# Nanobody mutations at the interface with a DUF370 domain-containing protein

The target was a DUF370 domain-containing protein from Bacillaceae.

Target sequence: MFIHIGDDHVIQSKDVVAIIDHSLMTSSSIIEEMIFNQRKNRRVVETEEDHVKAIVITNDYIYFSPLSVFTLKKRANMKTTLNKLEDFSEESGG

Starting nanobody, numbered sequentially along the chain: QVQLQESGGGLVQAGGSLRLSCTYSGQTSSIRELGWFRQAPGKERETVATILKRSGAAQYADAVKGRFTISRDNAKDTVYLEMNSLKPEDTAVYYCASGSNIIRGGSWDNWGQGTQVTVSS

Here is the predicted structure of the unmutated complex.
């Protein structure tokens, strides 16, 4: 299944490894170094967007999206919303 | 805005060494990456080395690997380029630059005025 992640980028949902909040670039040295290293390998798809909300990590490339992590996980058919409801449940325990 | 000023350029014989310094000021908390670039007469400006301000992780152009070392001292707001085993082809104006965004490779927001390095044979 193909998903649109903004900026005319379309990716296969099966290739998605992780979708993380853009704020982790400023709070995580590990994320910053990962992007730095993948940039040298030409595996970072550059963007003109000033309001990046999410980092989309795939098997081959890192993308930056103006769409929220919530929106992207929903489009990728990820169980983010169901997991959050289960996280509020006493049975899931946290 | 970030302001950058290079120093330490000059004339040096082939095989020699030189240390460039770049002091930056202004909105320095916005800096994520620092870099050294060079431009020889009649050529396009090229990346020499880059460094992440926070972690100190560094990358080098193939032409300078093993000879040049980029480093930074966050306490002094200074980035350095140690240049060893210099060759005539290293002759160029060297520029320091800062970037606030690591997403766009080559998206360097602020630039110094440059310092001339001349390597004689």
């Amino acid at each position: 299944m193909f998903i649109h992640i903004g900026d005319d980028h379309v990716i296969q949902s099966k290739d998605v490894v992780a979708i993380i909040d853009h704020s982790l670039m400023t709070s995580s040295s590990i994320i910053e170094e990962m992007i730095f290293n993948q940039r040298k390998n030409r595996r970072v798809v550059e963007t003109e967007e000033d309001h990046v909300k999410a980092i989309v990590i795939t098997n081959d490339y890192i993308y930056f999206s103006p769409l929220s992590v919530f929106t992207l996980k929903k489009r990728a058919n990820m169980k983010t919303t169901l997991n959050k409801l289960e996280d509020f449940s006493e049975e899931s325990g946290g | 805005q970030v302001q950058l000023q290079e120093s330490g350029g000059g004339l040096v014989q082939a095989g020699g060494s030189l240390r460039l310094s770049c002091t930056y000021s202004g909105q320095t908390s916005s800096i994520r990456e620092l870099g050294w670039f060079r431009q020889a007469p009649g050529k396009e400006r090229e990346t020499v080395a880059t460094i992440l301000k926070r972690s100190g992780a560094a990358q080098y152009a193939d032409a300078v690997k093993g000879r040049f070392t980029i480093s930074r001292d966050n306490a002094k707001d200074t980035v350095y380029l140690e240049m060893n085993s210099l060759k005539p082809e290293d002759t160029a104006v060297y520029y320091c630059a800062s970037g606030s965004n690591i997403i766009r490779g080559g998206s360097w927001d602020n630039w110094g005025q440059g310092t001339q390095v001349t390597v004689s044979s």

All structures and binding effects described here were inferred by computation, not observed in experiments.

## CDR2 and CDR1 against the helical face

A57W, in the nanobody's CDR2, sent computed binding sharply down from the starting design. The alanine had rested against E33 and F36 on a target helix, and with tryptophan no reliable complex could be modelled. The indole ring was probably too large for a space that suited a methyl group.

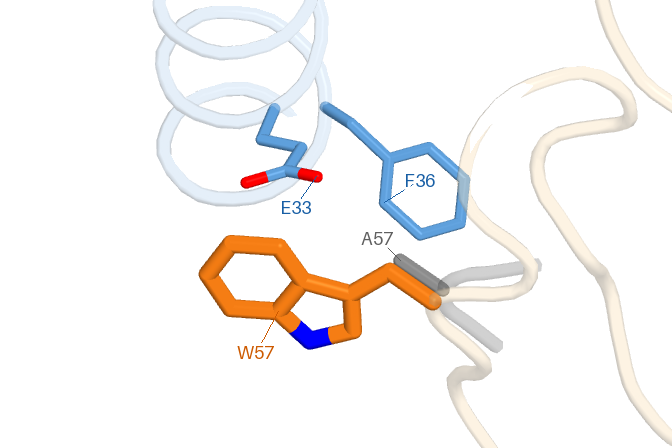
A57W beside target E33 and F36, with the old side chain in gray, the new one in orange and target residues in blue. These views use one predicted model apiece and draw its polar contacts as dashes; a bond that most other predictions lack is treated as absent in the text.

R32M, in CDR1, had a negative predicted effect, so the starting design remained the running best. The arginine had only grazed target T26 and E32, while methionine made fuller contact with both. A positive charge near that glutamate may have been worth more than the extra packing.

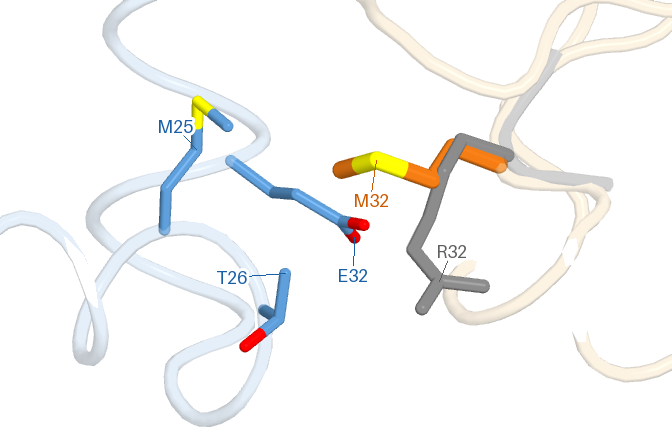
R32M near target M25, T26 and E32.

## CDR3 at target H22 and F64

With I103Y, in CDR3, computed binding went up, and this variant became the running best. Isoleucine had contacted target M25 and F64. Tyrosine kept both, reached T47, and lay against H22 while hydrogen bonding to it. Elsewhere, nanobody R54 gained contact with target S29, and nanobody I102 with target F36. A ring with a polar tip seemed well suited to a site that mixed hydrophobic and polar side chains.

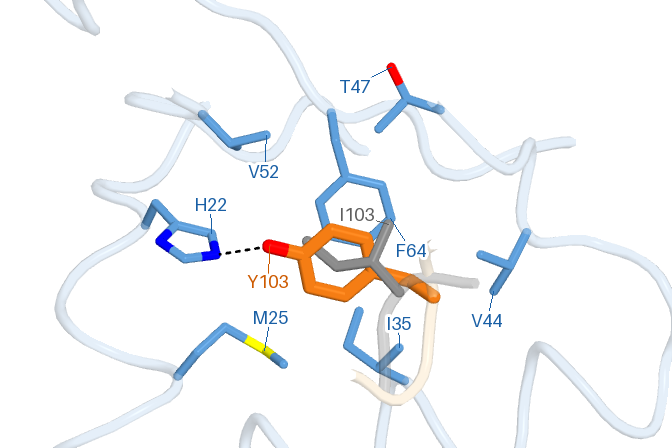
I103Y among target H22, M25, T47 and F64.

## The loops around target F36 and R39

A57I+Q59E was expected to be a far weaker binder than the running best, and it gave no trustworthy docked structure. In CDR2, A57 had touched target E33 and F36, while Q59 had contacted F36 and K40 and hydrogen bonded to the F36 backbone. Crowding at position 57 would fit the tryptophan result, but the new negative charge could also have contributed.

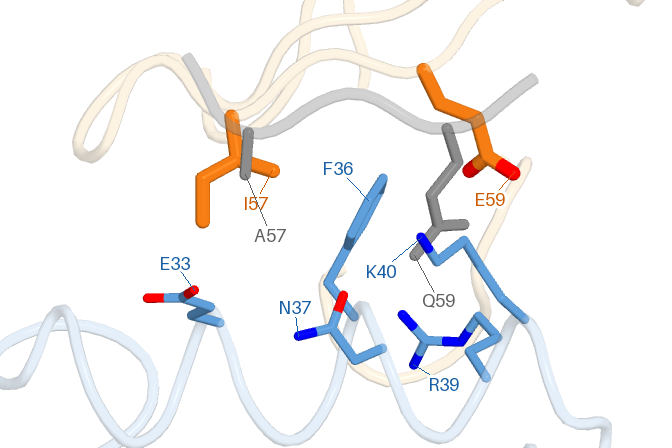
A57I+Q59E near target E33, F36 and K40.

The predicted effect of E33D+Y103W was strongly negative, and the binding mode was again uncertain. The nanobody's own E33, in CDR1, had leaned on target F36 and formed a salt bridge with R39. Aspartate keeps the charge with less reach, while tryptophan is bulkier than Y103 and lacks its hydroxyl. Either change could have been responsible.

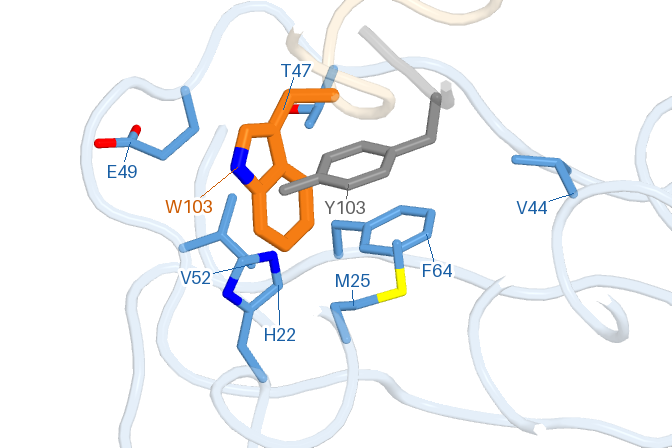
Y103W laid onto the earlier design's pose, near target H22, M25, T47 and F64.

Computed binding went down with E33Y+A58T. Nanobody Y33 made no lasting target contact, giving up both F36 and the R39 salt bridge, and CDR2 position 58 only brushed target F36 before and after. Nanobody R54 and S55 also lost hydrogen bonds, although Y103 gained a backbone one to target T47. The missing glutamate looked the likelier cause, but it was not tested separately here.

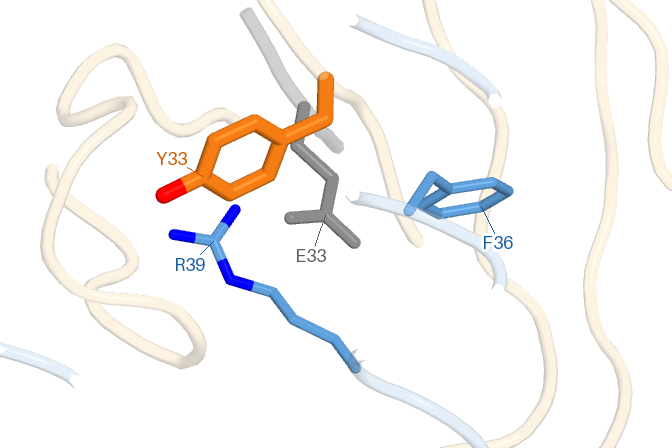
E33Y beside target F36 and R39.

A58R+Q59F lowered computed binding by a large margin. R58 stayed at the fringe of target F36, and F59 kept the contacts with F36 and K40 but could not replace the glutamine's hydrogen bond. Nanobody E33 lost its bridge to target R39, and nanobody L52 and S55 lost interactions with target E33. An arginine close to the target's positive R39 and K40 may have been unfavorable, though the two mutations could not be separated.

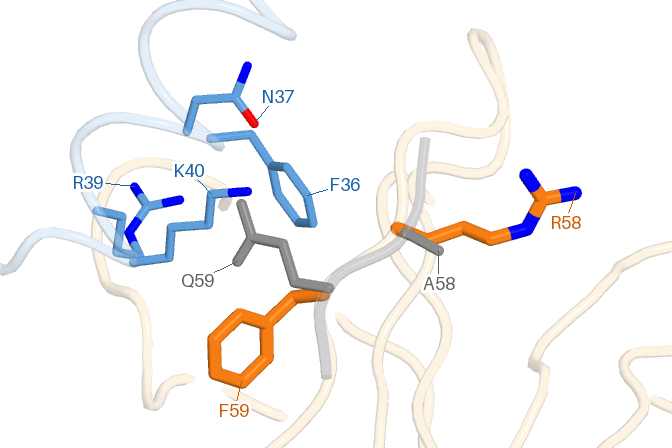
A58R+Q59F near target F36, R39 and K40.

## CDR3 and CDR2 across the helical face

I102V, in CDR3, left computed binding essentially unchanged and was not carried forward. Valine kept the contacts with target E32 and I35 and the backbone hydrogen bond to R39, but no longer reached M25 or F36. Nanobody S55 also let go of target E33. These interactions apparently added little, and the smaller branched side chain was enough.

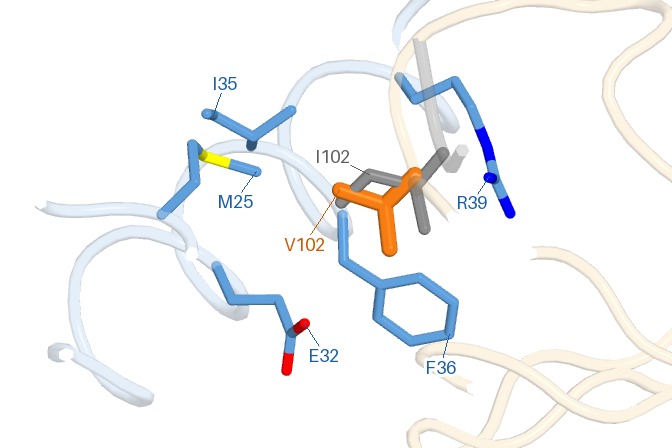
I102V among target M25, E32, I35, F36 and R39.

S55Y, in CDR2, was expected to be a much weaker binder. Serine had touched target E33 and hydrogen bonded to it, whereas the tyrosine variant had no dependable placement on the target. A rigid ring may have fitted poorly against the helix, but there were no new contacts to check this against.

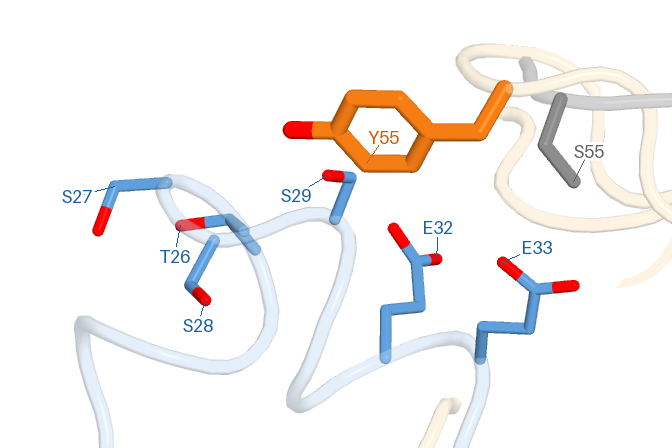
S55Y near target S29, E32 and E33.

For Y103N, the predicted effect was negative. Asparagine still hydrogen bonded to target H22 and touched F64, but the ring's packing against H22, M25 and T47 was gone. This suggested that the hydrogen bond alone did not account for tyrosine's advantage, and that filling the site mattered.

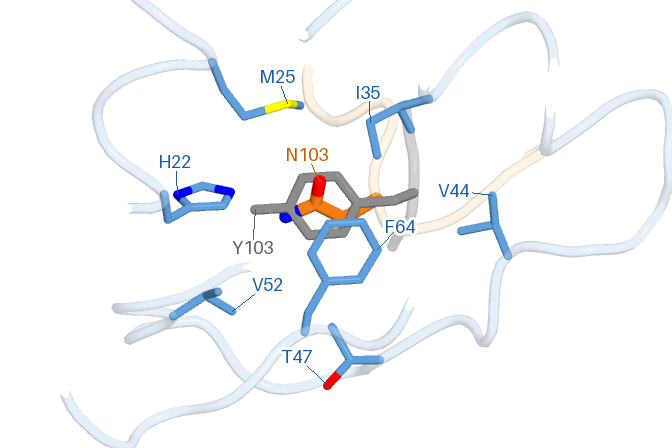
Y103N among target H22, M25, T47 and F64.

## Target K40 and the flanking loop positions

Q59Y+S107R was expected to be a stronger binder and took over as the running best, with Y103 retained. Y59 lay against target F36 and K40 without the glutamine's hydrogen bond, while the backbone of nanobody A58 gained one to K40. Nanobody S55 lost its hold on target E33. CDR3 position 107 had no persistent target contact as either serine or arginine. The contacts did not clearly explain the gain, and neither mutation could be credited alone.

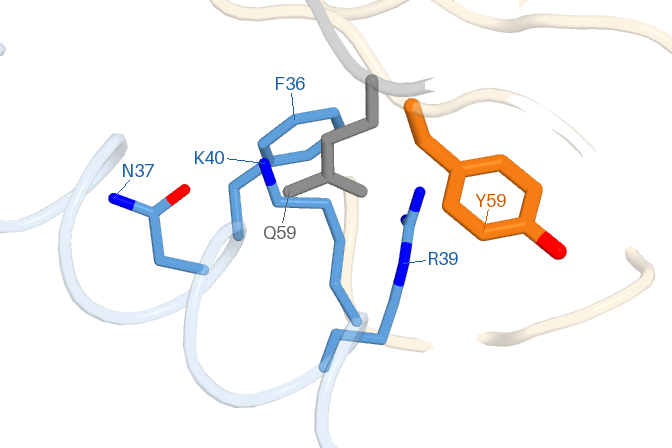
Q59Y beside target F36 and K40.

## CDR2 and CDR3 at the target's acidic residues and H22

With R54L+Y103W, computed binding fell steeply. R54, in CDR2, had formed a salt bridge with target E32, touched S29 and hydrogen bonded to the backbone of M25 and T26. Leucine, shorter and nonpolar, kept none of this. W103 still contacted target H22, M25, V52 and F64, but lost T47 and the hydrogen bond to H22. Both mutations removed polar interactions, so both may have contributed.

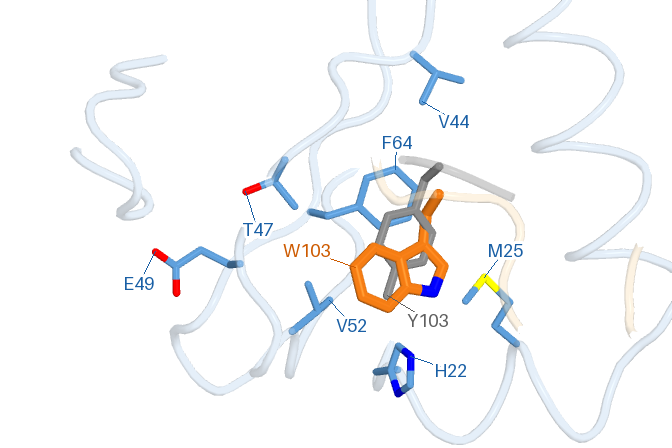
Y103W among target H22, M25, V52 and F64.

E33I, in the nanobody's CDR1, had a large negative predicted effect. Isoleucine preserved the contact with target F36 but could not pair with R39. CDR3 loosened too, as I102 lost target I35 and F36, and Y103 lost its hydrogen bond to H22. This single mutation suggested that the salt bridge helped seat the whole interface, in line with the earlier variants that replaced this glutamate.

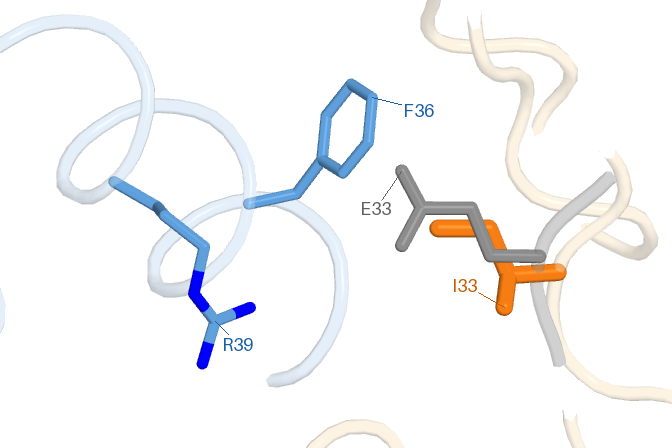
E33I beside target F36 and R39.

S55R raised computed binding and was added to the running best. By this stage the serine made only marginal contact with target E33. Arginine formed a salt bridge with that glutamate and stretched along S29 and I30, while nanobody R32 gained a salt bridge to target E32. Given the tyrosine result, the benefit probably came from a flexible, positive side chain on an acidic patch, and not from size alone.

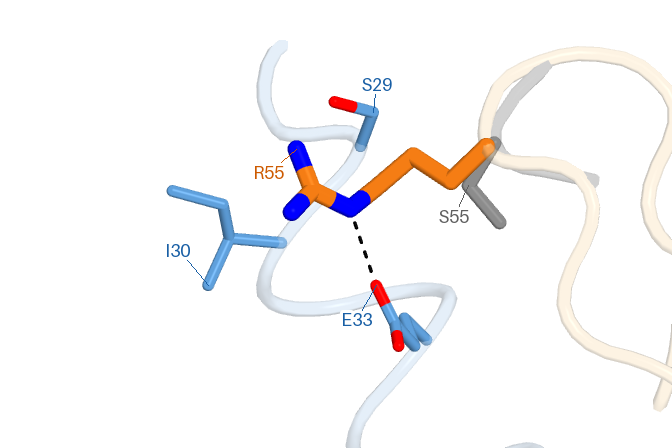
S55R near target S29, I30 and E33.

## CDR3 position 107 and the central contacts

L52N+R107Q was expected to be a far weaker binder, and no convincing complex emerged. L52, in CDR2, had sat against target E32, E33 and F36. In the running best with R55, nanobody R107 had formed a salt bridge with target E46 and touched R39 despite their like charges. The variant thus gave up both a hydrophobic contact and a charge pair, and their shares of the loss were unknown.

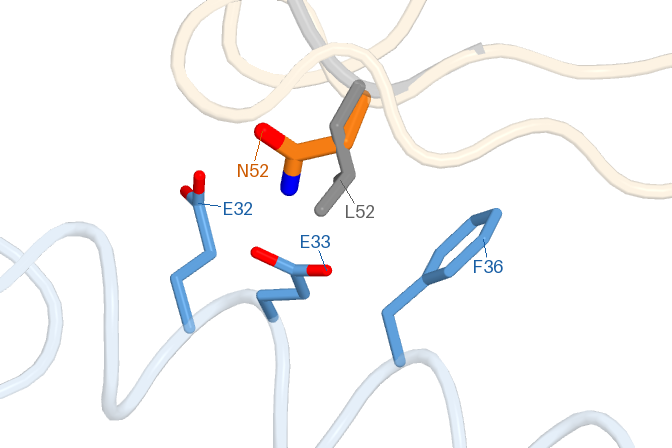
L52N laid onto the earlier design's pose, beside target E32, E33 and F36.

The predicted effect of Y103F+R107Q was negative. F103 contacted target H22, M25, V52, I55 and F64, but lacked tyrosine's hydrogen bonds to H22 and the T47 backbone. Q107 made no stable target contact, and the salt bridges from nanobody R32 and E33 also disappeared. The missing hydroxyl, the missing charge or both could have mattered.

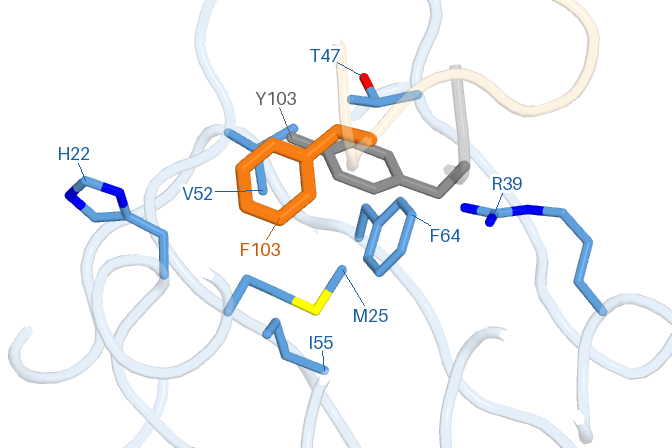
Y103F among target H22, M25, V52, I55 and F64.

Computed binding dropped sharply with A58G+R107G. Nanobody position 58 lost its backbone hydrogen bond to target K40, and position 107 lost R39 and E46. Nanobody A57 also came away from target E33 and F36, and new interactions from nanobody E33 and T50 to target K40 did not compensate. Glycine may have made either loop too flexible, in addition to removing the arginine's charge.

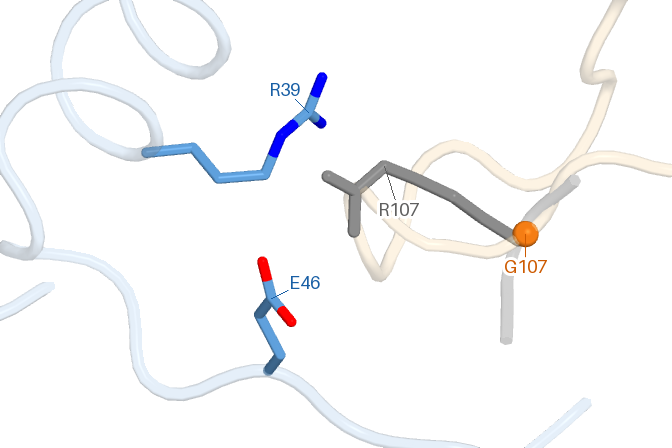
R107G near target R39 and E46.

## The assembled interface

The best design overall carried S55R+Q59Y+I103Y+S107R. It was expected to be a much stronger binder than the starting nanobody, and its interface was modelled with confidence.

Final sequence: QVQLQESGGGLVQAGGSLRLSCTYSGQTSSIRELGWFRQAPGKERETVATILKRRGAAYYADAVKGRFTISRDNAKDTVYLEMNSLKPEDTAVYYCASGSNIYRGGRWDNWGQGTQVTVSS

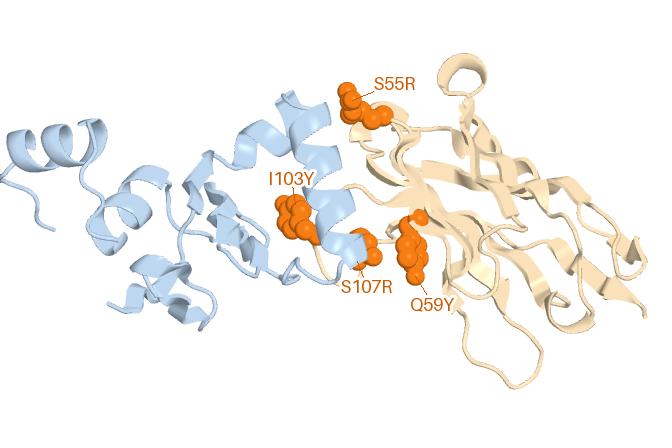
The final complex, with the target in pale blue, the nanobody in pale orange and side chains that differ from the start as orange spheres.

On the target's helical face, the predictions favored complementary charges: nanobody R32 and R54 at target E32, R55 at target E33, and the nanobody's E33 at target R39. Around target F36 they favored compact hydrophobic residues, with leucine at nanobody position 52, alanine at 57, and isoleucine or valine at 102. The site formed by target H22, M25, T47 and F64 was best served by tyrosine at 103, which both filled it and hydrogen bonded.

Nanobody Y59 beside target K40 and R107 beside target E46 were favored as a pair, although their separate values remained unknown. Nanobody R104 paired with target D50 in both the starting and final designs but was never varied. The predictions argued against bulk at 57, tyrosine at 55, a small polar residue at 103, and trading the charges at nanobody positions 32 and 33 for hydrophobic contact. Replacing L52, R54 or R107 also looked risky, though each was replaced only alongside another mutation.